A nanobody against a Corynebacterium Wbl-type protein

The starting design is a 118-residue nanobody that sits against a 4Fe-4S Wbl-type domain-containing protein from Corynebacterium, using all three CDRs and a stretch of framework to cover a site made mostly of loops. All structures and binding outcomes here are computed predictions, not measurements.

Target sequence: MTWAARARCGGDPRPWDLDTYRTRGDAETACRLVCRGCPVIADCATDAADAGDAYVIRAGVCLWPGTAAGRQRPEDTRRLHSIAHQHRQDT

Starting nanobody: EVQLVESGGGLVQAGGSLRLSCAASGSTLSDYSTRWYRQAPGKQRELVASISFSGRLRYVDSVKGRFTISRDNAENTLYLQMNSLKPEDTAVYYCWDIGSYYYGPNYWGQGTQVTVSS

The binder's CDR1 holds target D17 through a hydrogen bond from S33 and a salt bridge from R35. Binder Y32, I98 and Y102 gather around target P13, while binder Y101 hydrogen-bonds to target R58. The binder has an R58 of its own, paired with target D19. From the framework, E46 forms a salt bridge with target R71, and L47 rests against target Y55 and G70.

Step 1 is L57I/I98A, and predicted affinity falls below that of the start. Binder L57 has no lasting contact, whereas I98 lies against target P13 and D17. The variant cannot be placed reliably. Alanine may leave that patch underfilled, though the two edits cannot be separated.

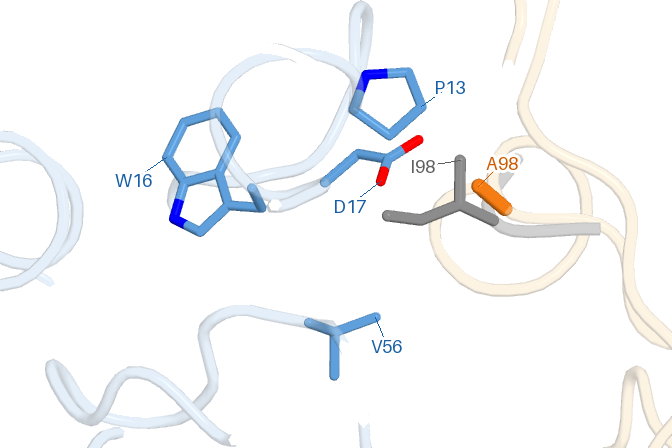
Binder I98A, with the old side chain in gray, the new one in orange, and target P13, W16, D17 and V56 in blue. The close-ups each come from a single predicted structure, whose polar contacts are dashed; the description keeps to bonds found in a majority of the models.

Step 2, R58V/I98L, is predicted to benefit binding. Binder V58 gives up the salt bridge to target D19 but stays against target Y55. L98 keeps target P13 and D17 and adds R14, so leucine, which branches farther from the backbone, may fit this loop better. Either edit could be responsible, and both go forward in the running best.

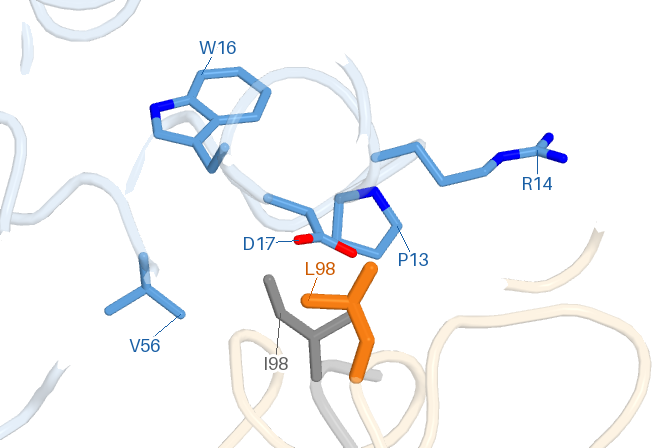
Binder I98L among target P13, R14, W16, D17 and V56.

Step 3 brings S33R/V58P, whose modelled interface is much worse than the running best's. Binder S33 had hydrogen-bonded to target D17, and V58 had touched target Y55. No dependable pose emerges: arginine may be too bulky here, and proline may distort the binder's strand.

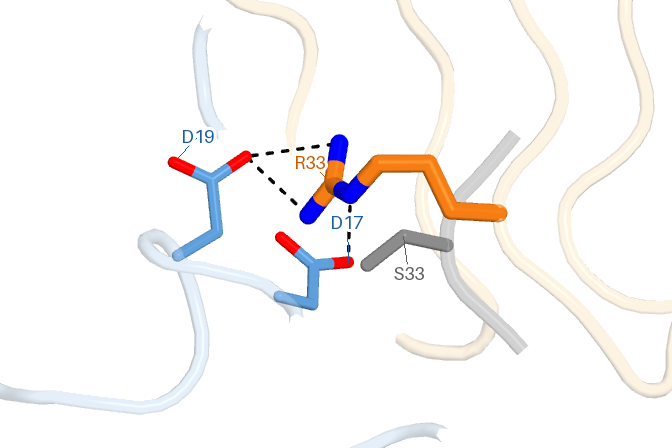
Binder S33R beside target D17 and D19.

In step 4, Y32L/L98R is predicted to make a far looser binder, with no clear placement. Both original side chains cover target P13 and R14. The edits remove an aromatic ring and put a positive charge near the target's arginine, and either could hurt.

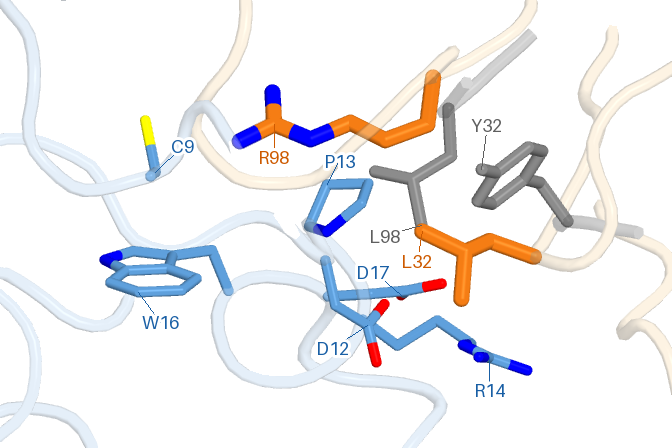
Binder Y32L/L98R, laid onto the earlier design's pose, near target P13, R14 and D17.

For step 5, R35V/S50L, we'd expect weaker binding than the running best's. Binder R35 pairs with target D17, lies against target Y55 and bonds to its backbone, while S50 only grazes target D19 and Y55. The new pose is uncertain, but valine cannot supply arginine's polar contacts.

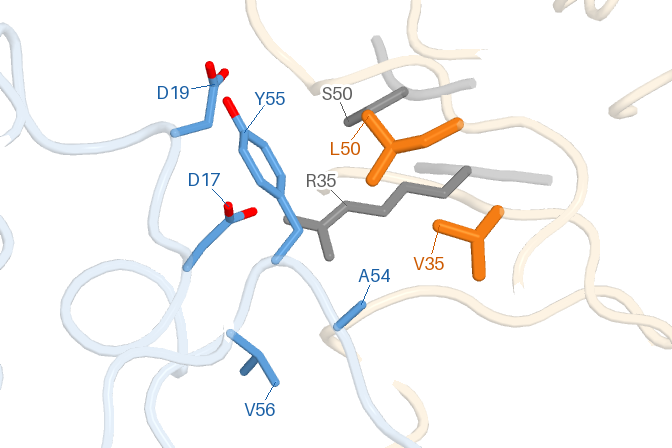
Binder R35V/S50L with target D17, D19 and Y55.

Step 6 is R35Q/Y101F, and the computed verdict is strongly destabilizing for binding. Glutamine lacks the charge that pairs with target D17, and phenylalanine lacks the hydroxyl of Y101, a residue that hydrogen-bonds to target D53 and R58. Either loss might explain why no convincing pose appears.

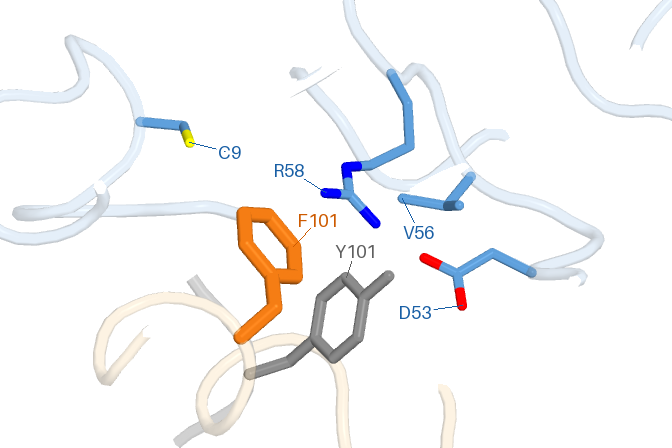
Binder Y101F near target C9, D53, V56 and R58.

With S52A/G99N in step 7, predicted affinity improves. Binder S52 only brushed target D19, whereas A52 sits against it, and N99 lightly touches target P13 where glycine had no steady contact. Elsewhere, binder R35 gains a salt bridge to target D19, and Y101 settles against target D53 and V56. The benefit may therefore come partly from better seating of existing residues. Both edits join the running best.

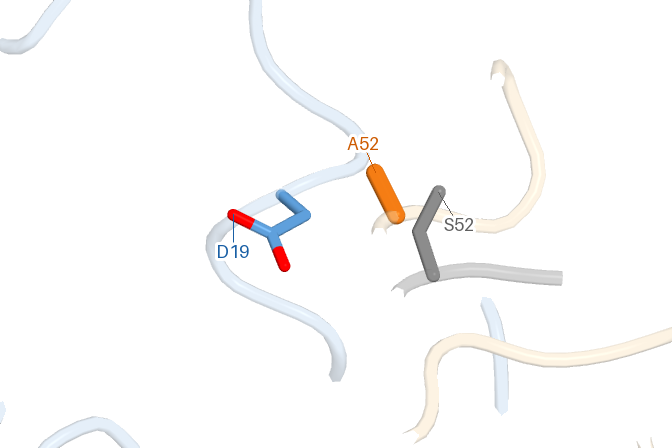
Binder S52A next to target D19.

Step 8, A52T/L98K, is predicted to be very harmful to binding and leaves the pose unresolved. Threonine may crowd target D19 where alanine fits, and lysine brings charge to the spot where leucine covers target P13, R14 and D17.

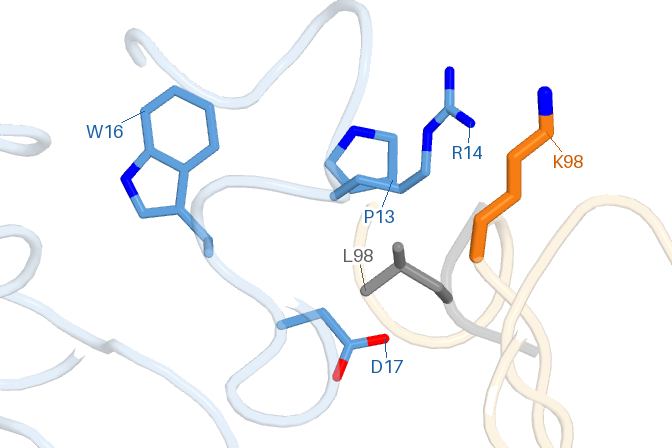
Binder L98K with target P13, R14, W16 and D17.

Step 9 tries D31E/Y32M, and the modelled interface is much poorer. Binder position 31 still skims target R14, and M32 meets target P13 and R14 as tyrosine did, so the local contacts explain little. Binder Y102, however, loses its packing and backbone hydrogen bond with target W16, suggesting a disturbance that spreads to CDR3.

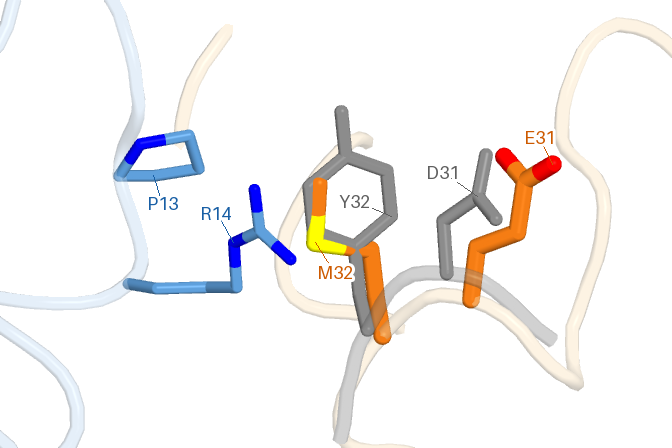
Binder D31E/Y32M beside target P13 and R14.

In step 10, Y101D/Y102F is expected to loosen binding greatly. Binder Y101 engages target D53, V56 and R58, while Y102 lies against target C9, P13 and W16 and bonds to the backbone of W16 and I57. The variant has no trustworthy pose. Aspartate may repel target D53, and phenylalanine forfeits any bond made through the hydroxyl.

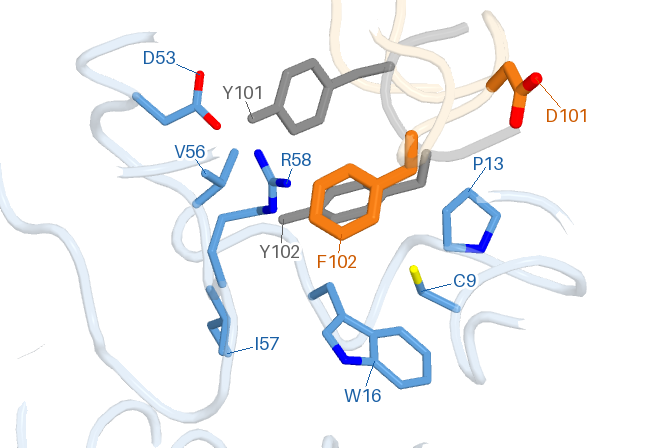
Binder Y101D/Y102F among target P13, W16, D53, I57 and R58.

For step 11, D31G/S33N, we'd expect much weaker binding, and the placement is unclear. Binder D31 makes only glancing contact with target R14, but S33 bonds to target D17. Asparagine may be too long to preserve that geometry, and glycine may make CDR1 too flexible.

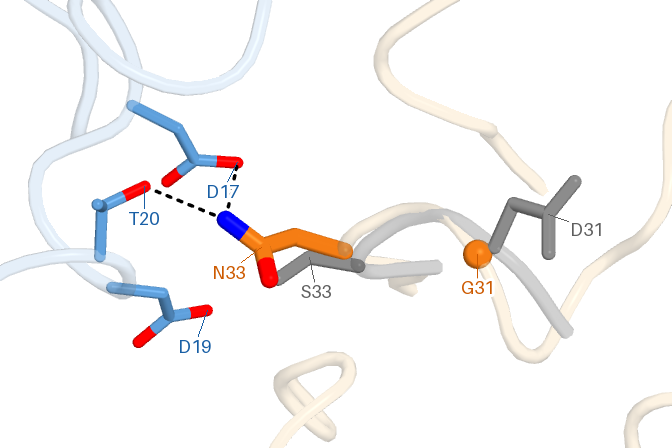
Binder D31G/S33N near target D17, D19 and T20.

Step 12, R35Q/P105D, is computed to destabilize the complex severely, with no reliable pose. Binder R35 now bridges both target D17 and D19, and P105 touches target M1. All three variants lacking R35 fare worse, consistent with a need for its charge, although each carries a second edit.

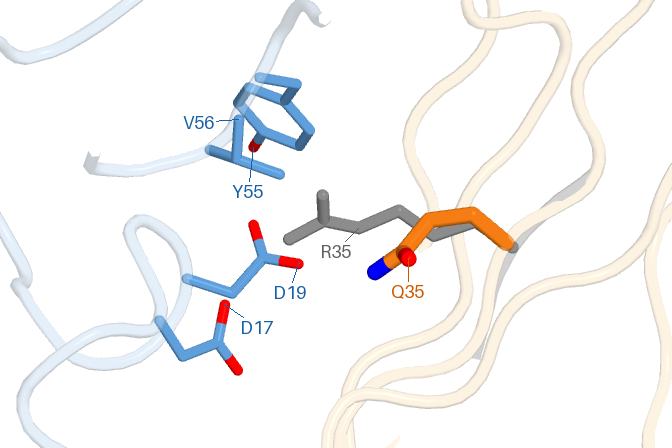
Binder R35Q, laid onto the earlier design's pose, with target D17, D19, Y55 and V56.

Step 13 is Y32I/Y101Q, and predicted affinity drops sharply. Binder I32 loses target R14 and scarcely reaches P13. Q101 still touches target R58 but makes neither of tyrosine's hydrogen bonds. Binder L98 also lets go of target R14, and Y102 of target W16; new packing elsewhere apparently cannot compensate.

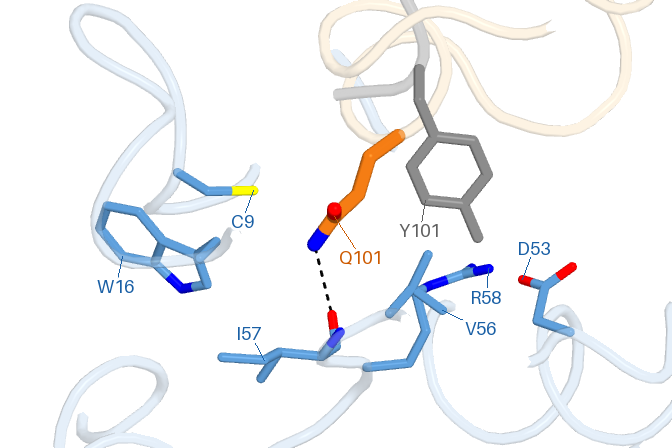
Binder Y101Q near target W16, D53, V56 and R58.

In step 14, S50N/R56I is predicted to harm binding badly. In the running best, binder S50 hydrogen-bonds to target D19, and R56 holds both its carboxylate and its backbone. The variant's pose is undetermined, but isoleucine's side chain can make neither bond, and asparagine may not fit where serine does.

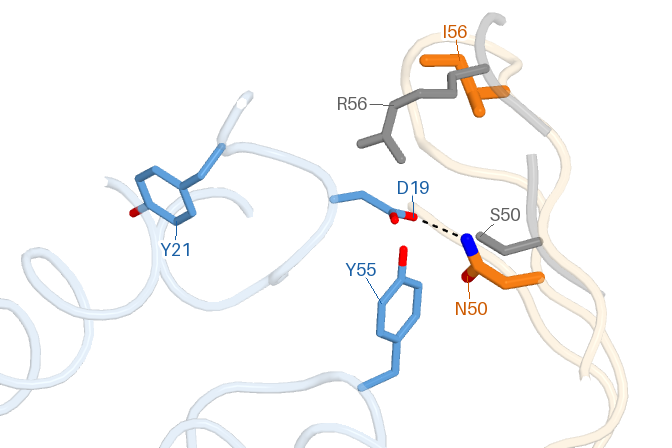
Binder S50N/R56I with target D19, Y21 and Y55.

Step 15 pairs L98R/Y101S, giving a far worse modelled interface. Binder R98 stays on target P13 and bonds to its backbone, but loses target R14 and D17. S101 keeps no steady contact, and binder Y102 comes away from target W16. The new bond seems a poor exchange for so much packing.

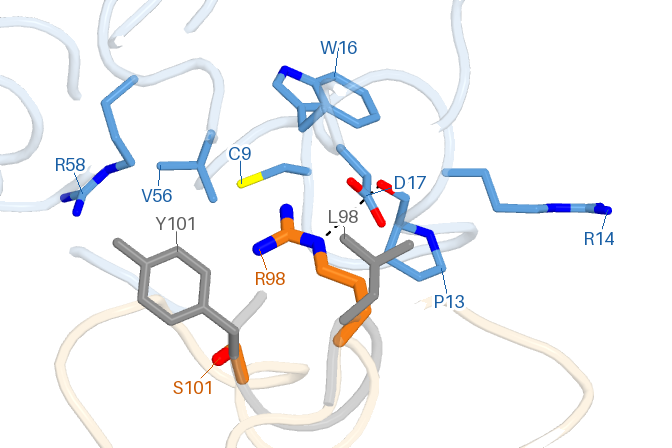
Binder L98R/Y101S among target P13, R14, D17, V56 and R58.

Step 16, L98R/N99G, makes a much looser binder in the prediction. R98 again bonds to the backbone of target P13, this time keeping D17 but still losing R14. Restoring glycine removes a light touch on target P13, and binder Y101 loses target D53 and V56. That partly reverses step 7, hinting that positions 98 and 99 help set the shape of CDR3.

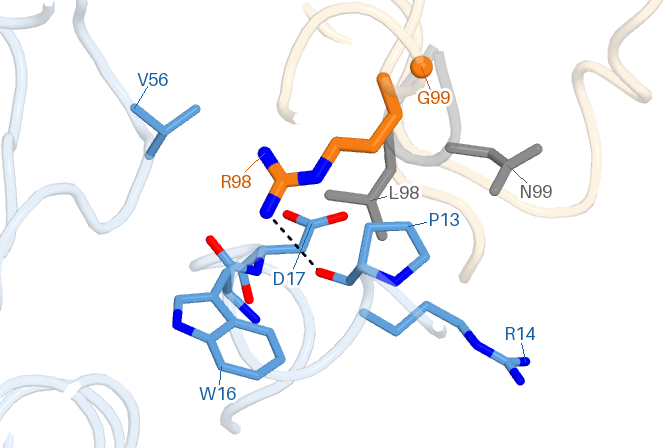
Binder L98R/N99G near target P13, R14, D17 and V56.

For step 17, L98R/Y101W, we'd expect far weaker binding. Binder R98 holds only target P13, and W101 leans on target R58 without tyrosine's hydrogen bonds. Binder Y102 also loses its bond to target W16. A larger ring does not appear to rescue a design carrying R98.

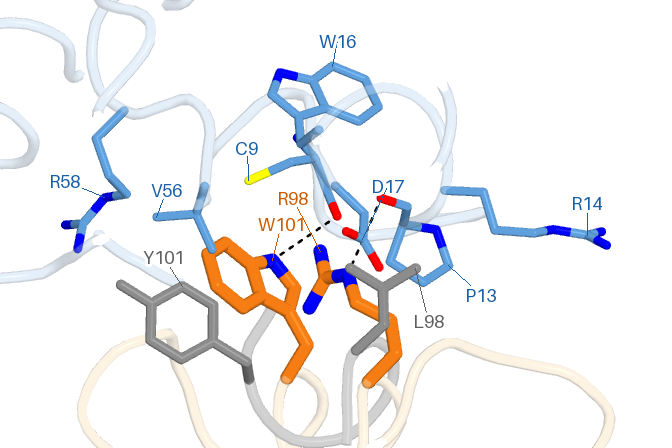
Binder L98R/Y101W with target P13, R14, W16 and R58.

Step 18 is Y32G/Y101L, and the computed effect on binding is heavily destabilizing. No credible pose is found. Glycine removes the ring covering target P13 and R14, and leucine's side chain cannot hydrogen-bond to target D53 or R58, so both patches probably suffer.

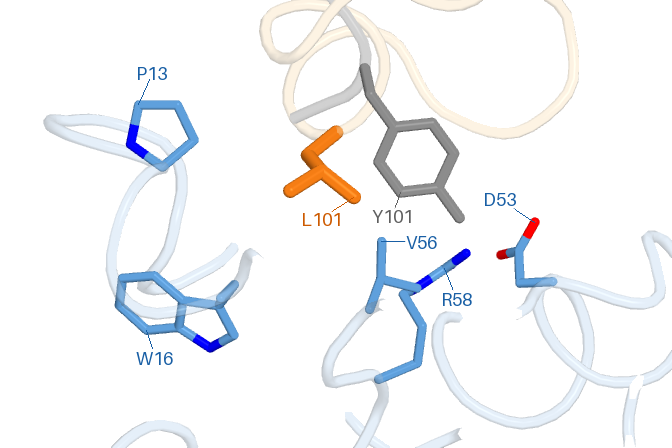
Binder Y101L near target D53, V56 and R58.

With Y103N/N106Q in step 19, predicted affinity rises above the running best's. Binder Y103 only grazed target G10, whereas N103 nestles against it and bonds to the backbone of target G11, as tyrosine did in the starting design. A compact amide plausibly suits the exposed backbone of these glycines. Binder P105 loses target M1. Position 106 has no steady contact before or after, though an indirect contribution remains possible. Both edits are kept.

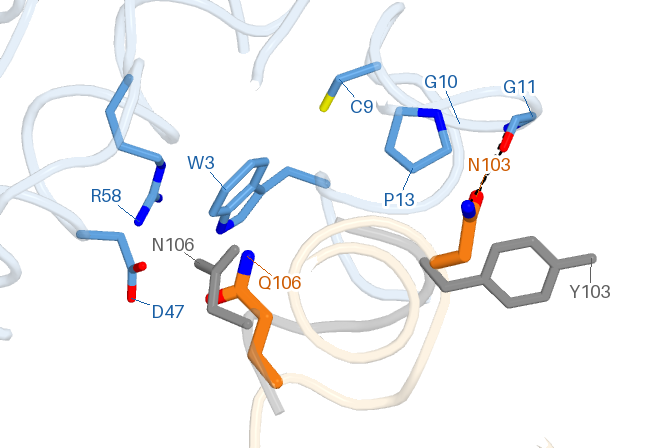
Binder Y103N/N106Q with target C9, G10, G11 and P13.

The best design overall carries S52A/R58V/I98L/G99N/Y103N/N106Q. It is predicted to bind far better than the start, with moderate confidence in the modelled interface.

Final nanobody: EVQLVESGGGLVQAGGSLRLSCAASGSTLSDYSTRWYRQAPGKQRELVASIAFSGRLVYVDSVKGRFTISRDNAENTLYLQMNSLKPEDTAVYYCWDLNSYYNGPQYWGQGTQVTVSS

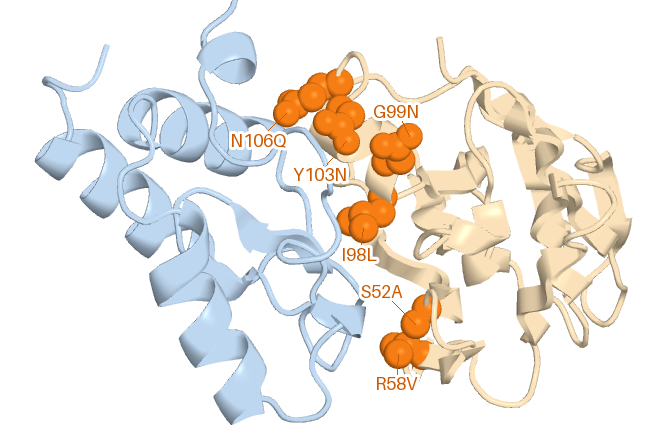
The whole final complex, with the target in pale blue, the binder in pale orange and side chains that differ from the start as orange spheres.

Because the edits come in pairs, preferences at single positions are inferences. Around target D17 and D19, the predictions favor binder arginines at 35 and 56, serines at 33 and 50, and alanine at 52, while the binder's arginine at 58 can give way to valine. Over target P13 and R14, they favor tyrosine at 32 and leucine at 98. In the rest of CDR3 they favor N99, Y101 against target D53 and R58, Y102 against the backbone of target W16 and I57, and N103 at target G10 and G11. Framework Y37, E46 and L47 also hold the target, but are never varied.

The predictions argue against a positive charge or a very small side chain at binder position 98, larger residues at 33, 50 or 52, and replacing R35, R56 or the tyrosines at 32, 101 and 102. They favor a binder that keeps its positive charge at the target's two aspartates and covers the neighbouring proline with uncharged, close-fitting side chains.